# Variants of a minibinder against an Enterobacterales PPM-type phosphatase domain-containing protein

The target is a PPM-type phosphatase domain-containing protein from Enterobacterales.

Target sequence: MHISWKSQKGSSHKNNNDYVAIRANGNHFTAVIVDSSDKGKASRRLAEHWAKTLLTSYIKQEHGSVLTLLKDIHRTLIPDYLTESASYTLIDIDLKDRSGEIVYVGDCRLGKSNHCNINWVNEPHIMVNTFPELDESYACFLTRVLKARRFTLPDQLNFSWHHGEVLLLCTDGYWRPHSDNQGLNHDDASALEVRPDAPDFTLTVDSDCDNFYFIT

Starting binder: MPKQRYKLKYTFADGFVVEFDDLEIEPVPLTGVAASDDPEVNAKIKDRVKGRDRRSRIELTRLPD

Predicted starting complex, target first:
């Protein structure tokens, strides 16, 4: 299995507020990607906190359901993250079966890539998916976010991939083409690329900051 | 849990490279600056990377047991 994390701060952002936490163990791979809004004082700390806490709690397998787990850890957002918001996506995959589950709030996406195309697994929680007639200025408005003041119900679904496909777990700065007049991304852009069928284990991290967490 | 064997490579923003050809690591978290929670491994990493705080790339390869 080859894993690559690539992450760059957006040209319009003060900090890179994207974070990834991953676990690779035998035939199982679990990842949590978080994209915190740039508007809060603790946006990076929220991204790190949520990614690590969700990953470590999920892999313990102490909860009967992911929904119960999410409600339990949601309480950790008070008081430190009262004004913060984020998108997140958890994936949990079985490398033997080439199948997995996705749990998400917001606009982080999982894609399956072949030689030519990306087939997206999840629909982002954005205005254009509810109102497709809207112009581009409204298209990226989130309809769901992680926030401390109210628990936001995630979407959950199962997925599979074919042998040789690449899994792509990314933030909206990566999957949504959005650049200034100079060709620079306005937003933080991050992607976790997973080649599940690669024969050896490798991890490569290309990031402008310390925004990754890996355990075995 | 048995220790796992890794090749680890840090590439710094100035193009300086630090490599460890064979690290035995307890199954412990790796983070950005990625001092292992294993004190012996952590000391080896910190000694080799001392005074550098801007990495551009980390490469970790699991070695056969």
């Amino acid at each position: 299995m080859h894993i690559s994390w690539k992450s760059q701060k957006g040209s319009s952002h003060k900090n890179n507020n994207d974070y990834v936490a991953i676990r690779a163990n035998g035939n199982h791979f679990t990842a949590v990607i978080v994209d915190s809004s740039d508007k809060g004082k603790a946006s990076r700390r929220l991204a790190e906190h949520w990614a690590k806490t969700l990953l470590t709690s999920y892999i313990k397998q102490e909860h009967g359901s992911v929904l119960t787990l999410l409600k339990d850890i949601h309480r950790t957002l008070i008081p430190d993250y009262l004004t913060e918001s984020a998108s997140y996506t958890l994936i949990d995959i079985d490398l033997k079966d080439r199948s997995g589950e996705i749990v998400y709030v917001g606009d982080c996406r999982l894609g399956k890539s072949n030689h030519c195309n990306i087939n997206w697994v999840n629909e982002p929680h954005i205005m254009v998916n509810t109102f497709p007639e809207l112009d581009e200025s409204y298209a990226c408005f989130l309809t769901r976010v992680l926030k401390a003041r109210r628990f936001t119900l995630p979407d959950q679904l199962n997925f599979s991939w074919h042998h040789g496909e690449v899994l792509l777990l990314c933030t909206d700065g990566y999957w949504r083409p959005h650049s200034d007049n100079q060709g620079l991304n306005h937003d933080d852009a991050s992607a976790l690329e997973v080649r599940p069928d690669a024969p050896d284990f490798t991890l490569t991290v290309d990031s402008d900051c310390d925004n990754f967490y890996f355990i075995t | 849990m048995p220790k796992q064997r890794y090749k680890l490579k840090y590439t710094f923003a100035d193009g300086f490279v630090v490599e460890f050809d064979d690290l035995e690591i307890e199954p412990v978290p790796l983070t950005g600056v990625a001092a292992s929670d294993d004190p012996e491994v952590n000391a080896k990493i910190k000694d080799r990377v001392k005074g550098r705080d801007r990495r551009s790339r980390i490469e970790l390869t699991r070695l056969p047991d």

Nothing here has been measured in the lab, so all structures and effects on binding are computed predictions.

## Trial 1: G32Y

Benchmarked against the starting design, the G32Y variant ranks about equally for predicted binding. The binder's loop glycine only grazes target D210 and F212, and the tyrosine finds no lasting partner. Elsewhere, binder R55 gains hydrogen bonds to target Q8 and the backbones of S7 and D206, while binder I58 loses its contact with target F212. The rearrangement brings no net benefit, so the starting design remains the running best.

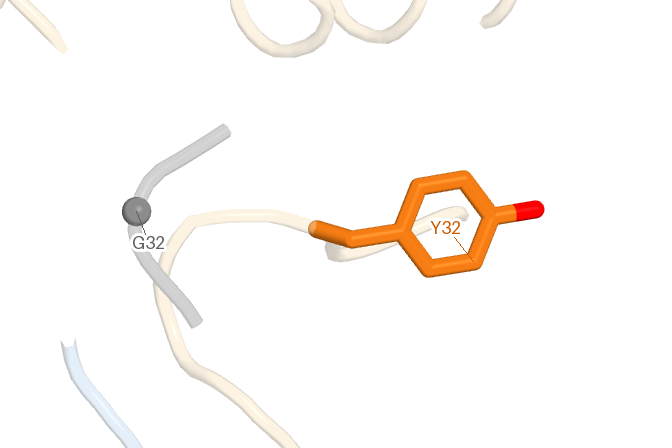
G32Y, with the old binder laid onto the new pose, the old residue in gray and the new in orange; target residues, blue in other close-ups, are too distant to be drawn. In every panel, a dashed line is a polar contact in that particular model; the text follows the consensus of the predictions, so the two can differ.

## Trial 2: E59Q

With E59Q, the binder is predicted to bind the target much as before. Glutamate and glutamine at this position in binder strand 4 both just brush target L203 and T204, which suggests that the negative charge matters little here. E59 stays.

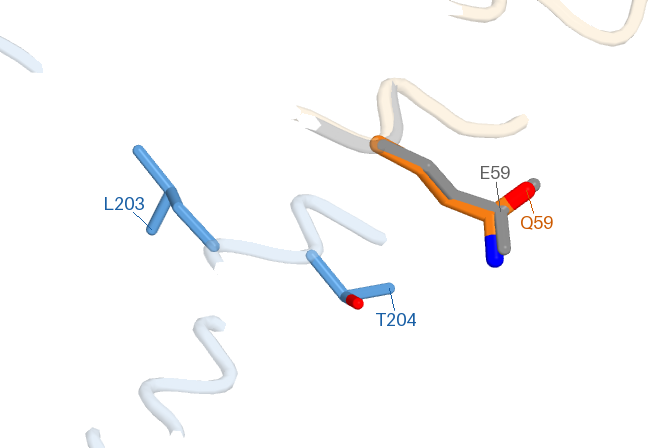
E59Q beside target L203 and T204.

## Trial 3: R62D

Once R62D is introduced, the modelled interaction weakens. R62, in binder strand 4, shares a backbone hydrogen bond with target F201 and also rests against that residue. The aspartate variant cannot be placed reliably, so its contacts are unknown. A short, negative side chain may be a poor substitute for arginine beside an aromatic ring, and aspartate is also a weak strand former. R62 is kept.

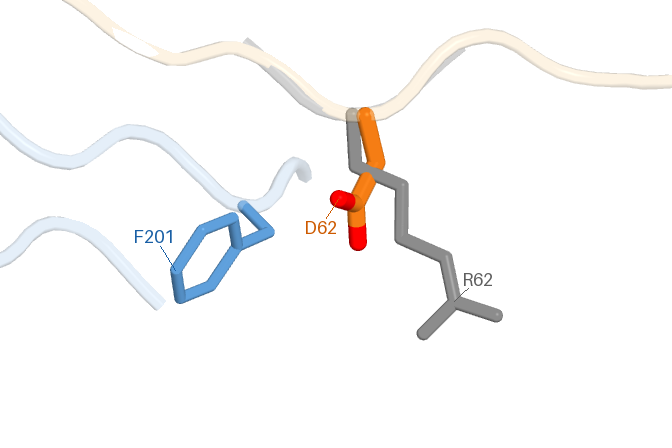
R62D with target F201.

## Trial 4: P27Q

Flagging P27Q: it is predicted to be far tighter than the running best. The binder's loop proline skims target T216, and glutamine makes only marginal contact with I215 and T216. The larger changes are next door. Binder V28 now lies against target F214 and binder L30 against target F212, although binder P29 loses its packing with target Y213 and I215.

Proline restricts backbone geometry, so removing it plausibly lets the loop settle its hydrophobic residues onto the target's C-terminal strand. P27Q is carried forward.

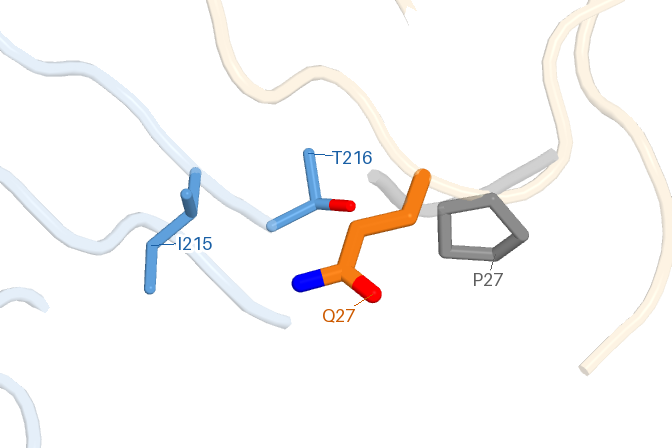
P27Q near target I215 and T216.

## Trial 5: P29V

If P29V is engineered into this binder, the target is expected to find it a far tighter partner. In the running best, this loop proline only grazes target F214 and I215, whereas valine nestles against Y213 and I215. Binder V28 gains hydrogen bonds from its backbone to target T216, and binder Q27 gains one to the T216 backbone. Binder L60 loses contact with target F214.

Valine is hydrophobic and favors an extended backbone, so it probably both covers the target's nonpolar side chains and aligns the loop for strand-like pairing. The running best is now P27Q+P29V.

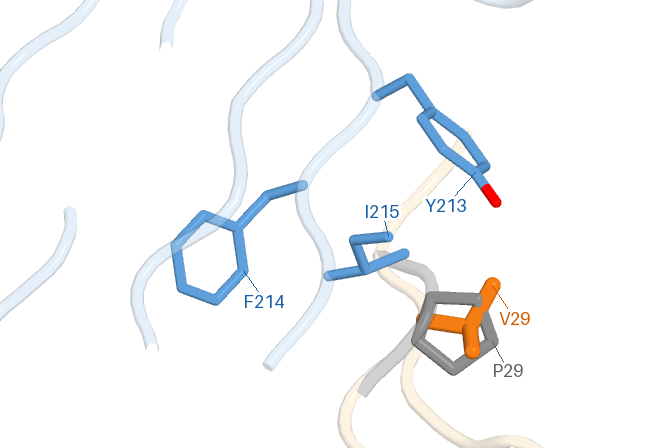
P29V with target Y213, F214 and I215.

## Trial 6: R57K

Against the running best, the R57K variant ranks about equally for predicted binding. R57, in binder strand 4, leans on target T204 and forms a salt bridge with D206. Lysine keeps the T204 contact but, despite its positive charge, loses the bridge. That ion pair seems to contribute little, and R57 stays.

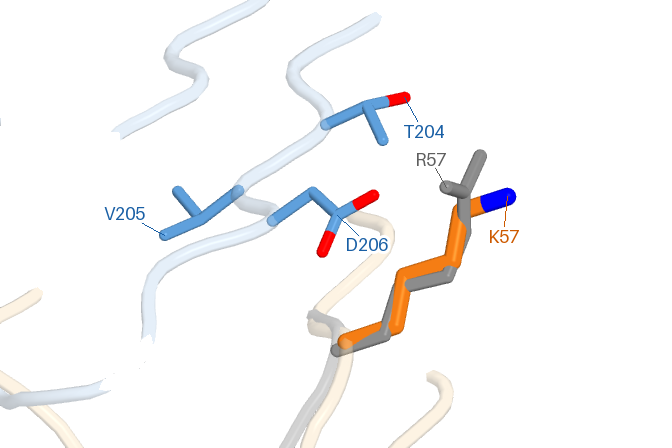
R57K with target T204, V205 and D206.

## Trial 7: R57N

With R57N, the model suggests the binder may well hold the target just as before. Asparagine trades arginine's contacts with target T204 and D206 for a hydrogen bond to the V205 backbone, and binder T61 slips off target T202. Neither length nor charge appears essential at position 57. The mutation is not kept.

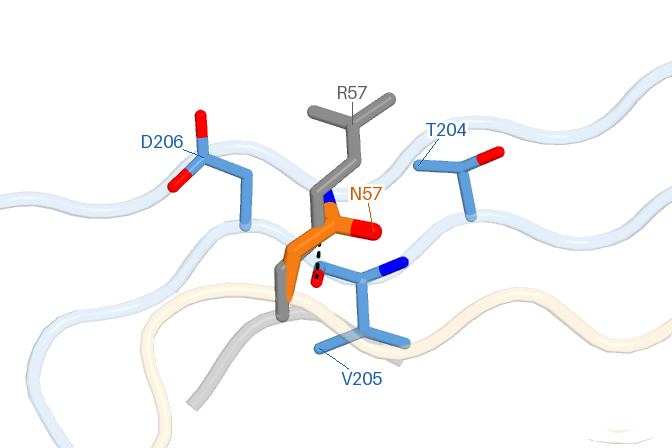
R57N beside target T204, V205 and D206.

## Trial 8: Y6S

Once Y6S is introduced, the predicted interaction weakens sharply. Y6, in binder strand 1, has only a glancing contact with target T216, and the serine variant yields no trustworthy pose. So slight a contact does not explain the loss. One possibility is that the aromatic ring supports the binder's own fold, a job serine is too small to do. Y6 is retained.

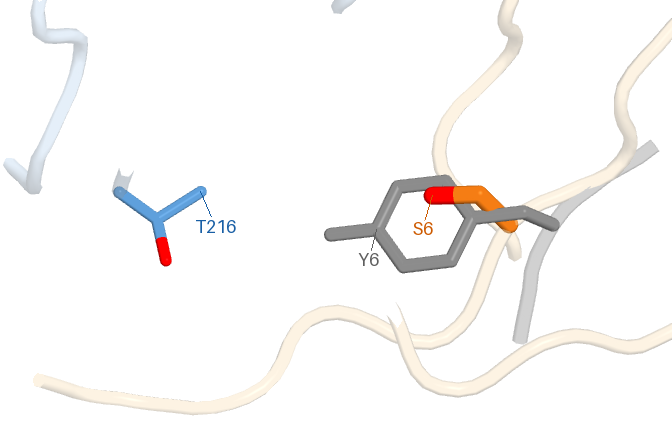
Y6S with target T216.

## Trial 9: R57H

Flagging R57H: it is probably indistinguishable from the running best in computed binding. Histidine preserves the contact with target T204 and replaces the D206 salt bridge with packing and a hydrogen bond. Binder E59 also settles against target T204, while binder T61 loses target T202. One polar arrangement apparently substitutes for another, and the running best is unchanged.

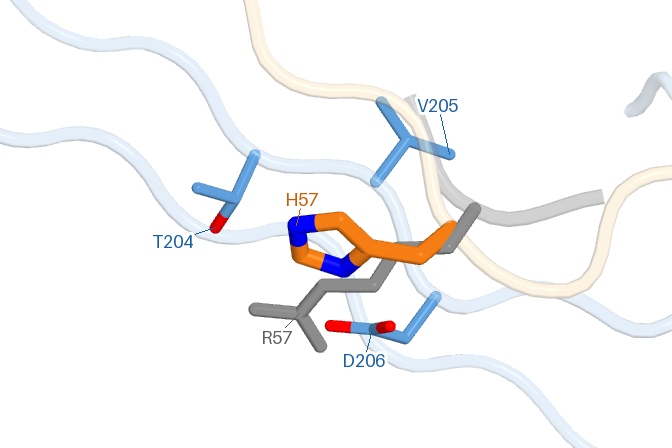
R57H alongside target T204, V205 and D206.

## Trial 10: L60I

If L60I is built in, the target is predicted to find the binder an essentially unchanged partner. Both residues make the same backbone hydrogen bond from binder strand 4 to target L203. Isoleucine adds packing against L203, but binder L30 loses its own contact with that residue, and binder V29 loses target Y213. Hydrophobic contact seems merely to be redistributed, so L60 stays.

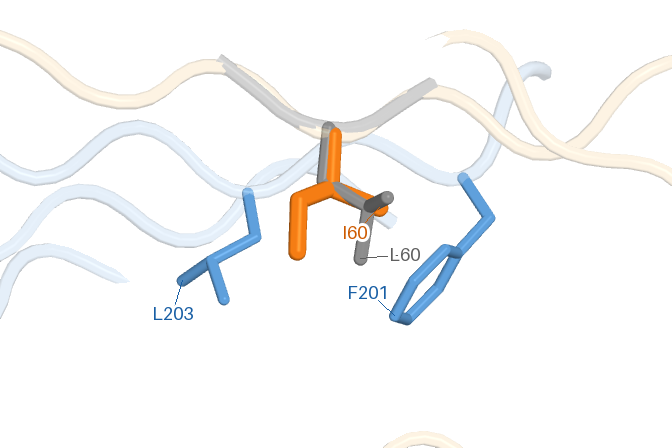
L60I with target F201 and L203.

## Trial 11: Q27M

Benchmarked against the running best, Q27M ranks about the same for modelled binding. Glutamine's hydrogen bond to the target T216 backbone gives way to methionine lying against I215. Binder R57 gains packing with target D206, and binder L30 loses it with target L203. That polar and nonpolar residues serve equally in this loop supports the idea that P27Q helps mainly by removing proline. Q27 stays.

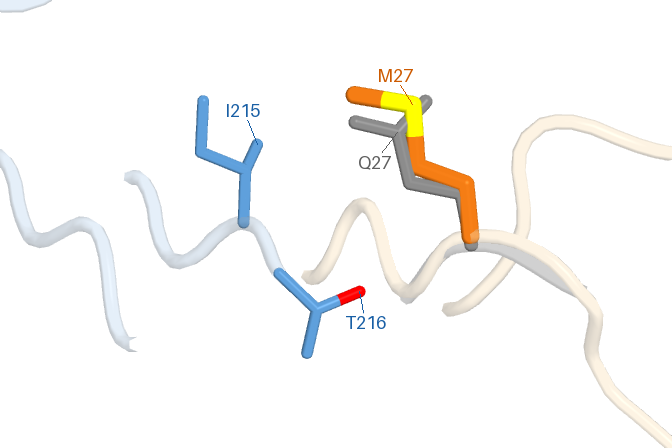
Q27M near target I215 and T216.

## Trial 12: R57W

With R57W, the binder is expected to bind about as avidly as before. Tryptophan lies across target T204 and D206 without arginine's salt bridge. As with histidine, binder E59 picks up target T204 and binder T61 lets go of target T202. Lysine, asparagine, histidine and tryptophan all roughly match arginine, which points to a permissive position. R57 is kept.

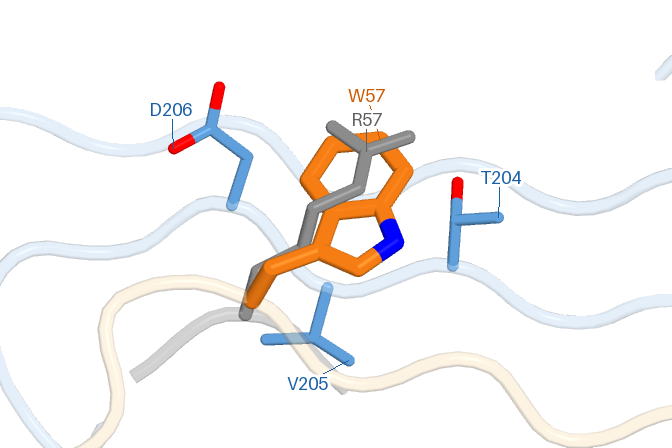
R57W with target T204, V205 and D206.

## Trial 13: L30A

Once L30A is introduced, the computed interaction persists largely unaltered. The binder's loop leucine touches target L203, F212 and F214. Alanine reaches only F214 but preserves the backbone hydrogen bond to it, while binder V29 loses target Y213. Since shedding this much packing makes little difference, the backbone pairing may matter more here than side-chain size. L30 remains.

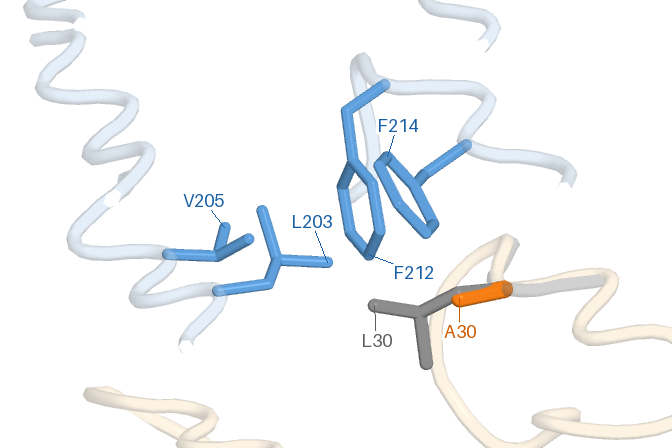
L30A with target L203, V205, F212 and F214.

## Trial 14: V28T

Flagging V28T: it is predicted to be looser than the running best. At this binder loop position, both residues sit against target F214 and T216 and make the same backbone hydrogen bonds to T216, so the contacts alone do not explain the drop. Threonine has nearly valine's shape but replaces a methyl with a hydroxyl, which may be costly to shield from water beside a phenylalanine ring. V28 is retained.

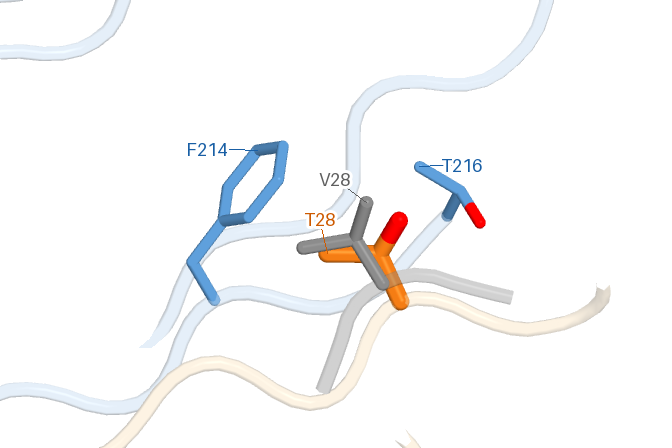
V28T beside target F214 and T216.

## Trial 15: V49I

If V49I is engineered in, the target is expected to find the binder much the same partner. Position 49 lies in binder helix 1, where neither residue consistently reaches the target. Binder R57 gains packing against target D206, without evident benefit. The extra carbon is tolerated, but the mutation is not carried forward.

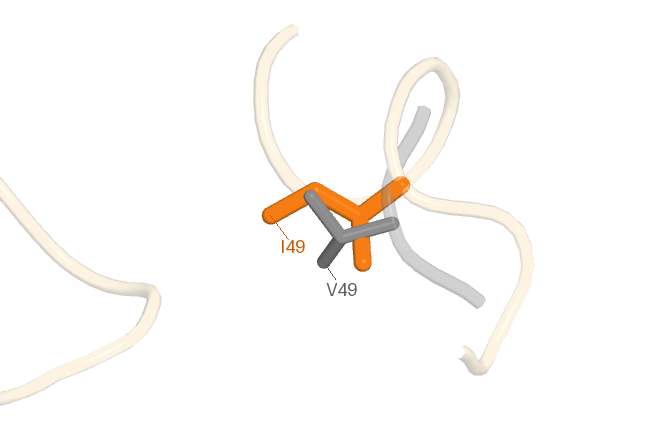
V49I, with no target residue near enough to be drawn.

## Trial 16: R55P

Compared with the running best, the R55P variant ranks higher for predicted binding. R55, in the binder loop before strand 4, only brushes target S207, and proline has no persistent target contact. Its neighbor R54, however, gains hydrogen bonds to the backbones of target S207 and C209 and comes to rest against D210.

Proline may stiffen the binder loop in a shape that presents R54 to this acidic target loop, although removing a competing arginine could also contribute. R55P joins the running best.

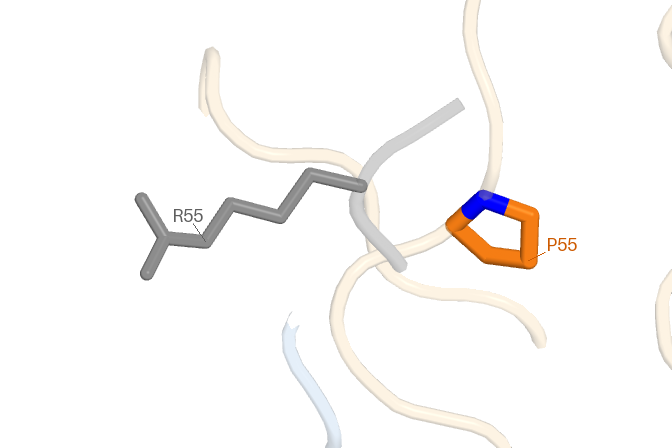
R55P, with the old binder laid onto the new pose and no target residue close enough to be drawn.

## Trial 17: S56D

With S56D, the binder is predicted to bind just about as before. Serine, in binder strand 4, lightly touches target V205, D206 and S207, while aspartate pairs backbone to backbone with S207. Binder I58 and L60 gain packing with target V205 and L203, respectively. In exchange, binder R54 loses its hydrogen bond to target C209 and its salt bridge with D210, and binder R57 comes off target T204. The gains and losses plausibly cancel, and S56 stays.

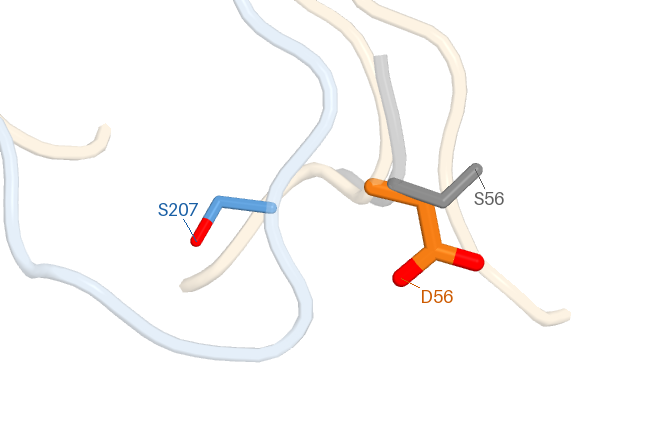
S56D with target S207.

## The best design and what this target wants

The best design overall is P27Q+P29V+R55P. It ranks far above the start for predicted binding, and its interface is modelled with confidence.

Final binder: MPKQRYKLKYTFADGFVVEFDDLEIEQVVLTGVAASDDPEVNAKIKDRVKGRDRPSRIELTRLPD

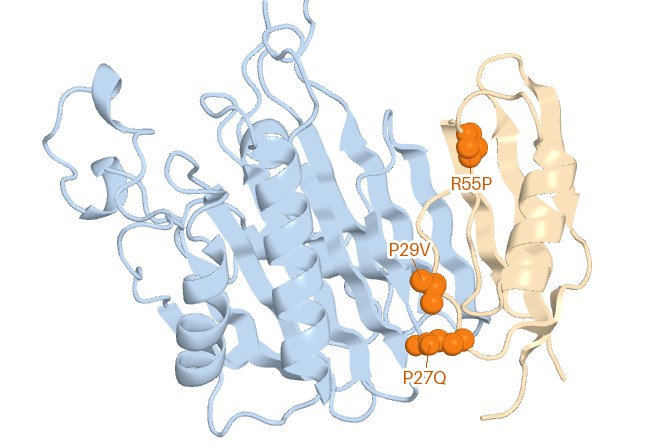
The whole final complex, with the target pale blue, the binder pale orange and the side chains changed by P27Q+P29V+R55P as orange spheres.

The predictions favor a binder that pairs its backbone with two stretches near the target's C terminus. Along the first, binder I58, L60 and R62 hydrogen-bond to target V205, L203 and F201, respectively. Hydrophobic I58 also meets target F212, position 60 accepts leucine or isoleucine, and position 62 prefers arginine to aspartate. Charge appears dispensable at binder positions 57 and 59.

Along the second, binder residues 27 to 31 follow target F212 to T216, and this is where the largest predicted gains arise. Binder position 27 takes glutamine or methionine, and positions 28 and 29 do best with nonpolar valine. Position 30 keeps its backbone bond with either leucine or alanine. At the target loop between the two stretches, the predictions favor binder R54 engaging S207 through D210, with proline beside it at 55.

The models argue against proline at binder positions 27 and 29, a hydroxyl at 28, aspartate at 62, and shrinking the aromatic Y6 to serine, even though that tyrosine hardly meets the target.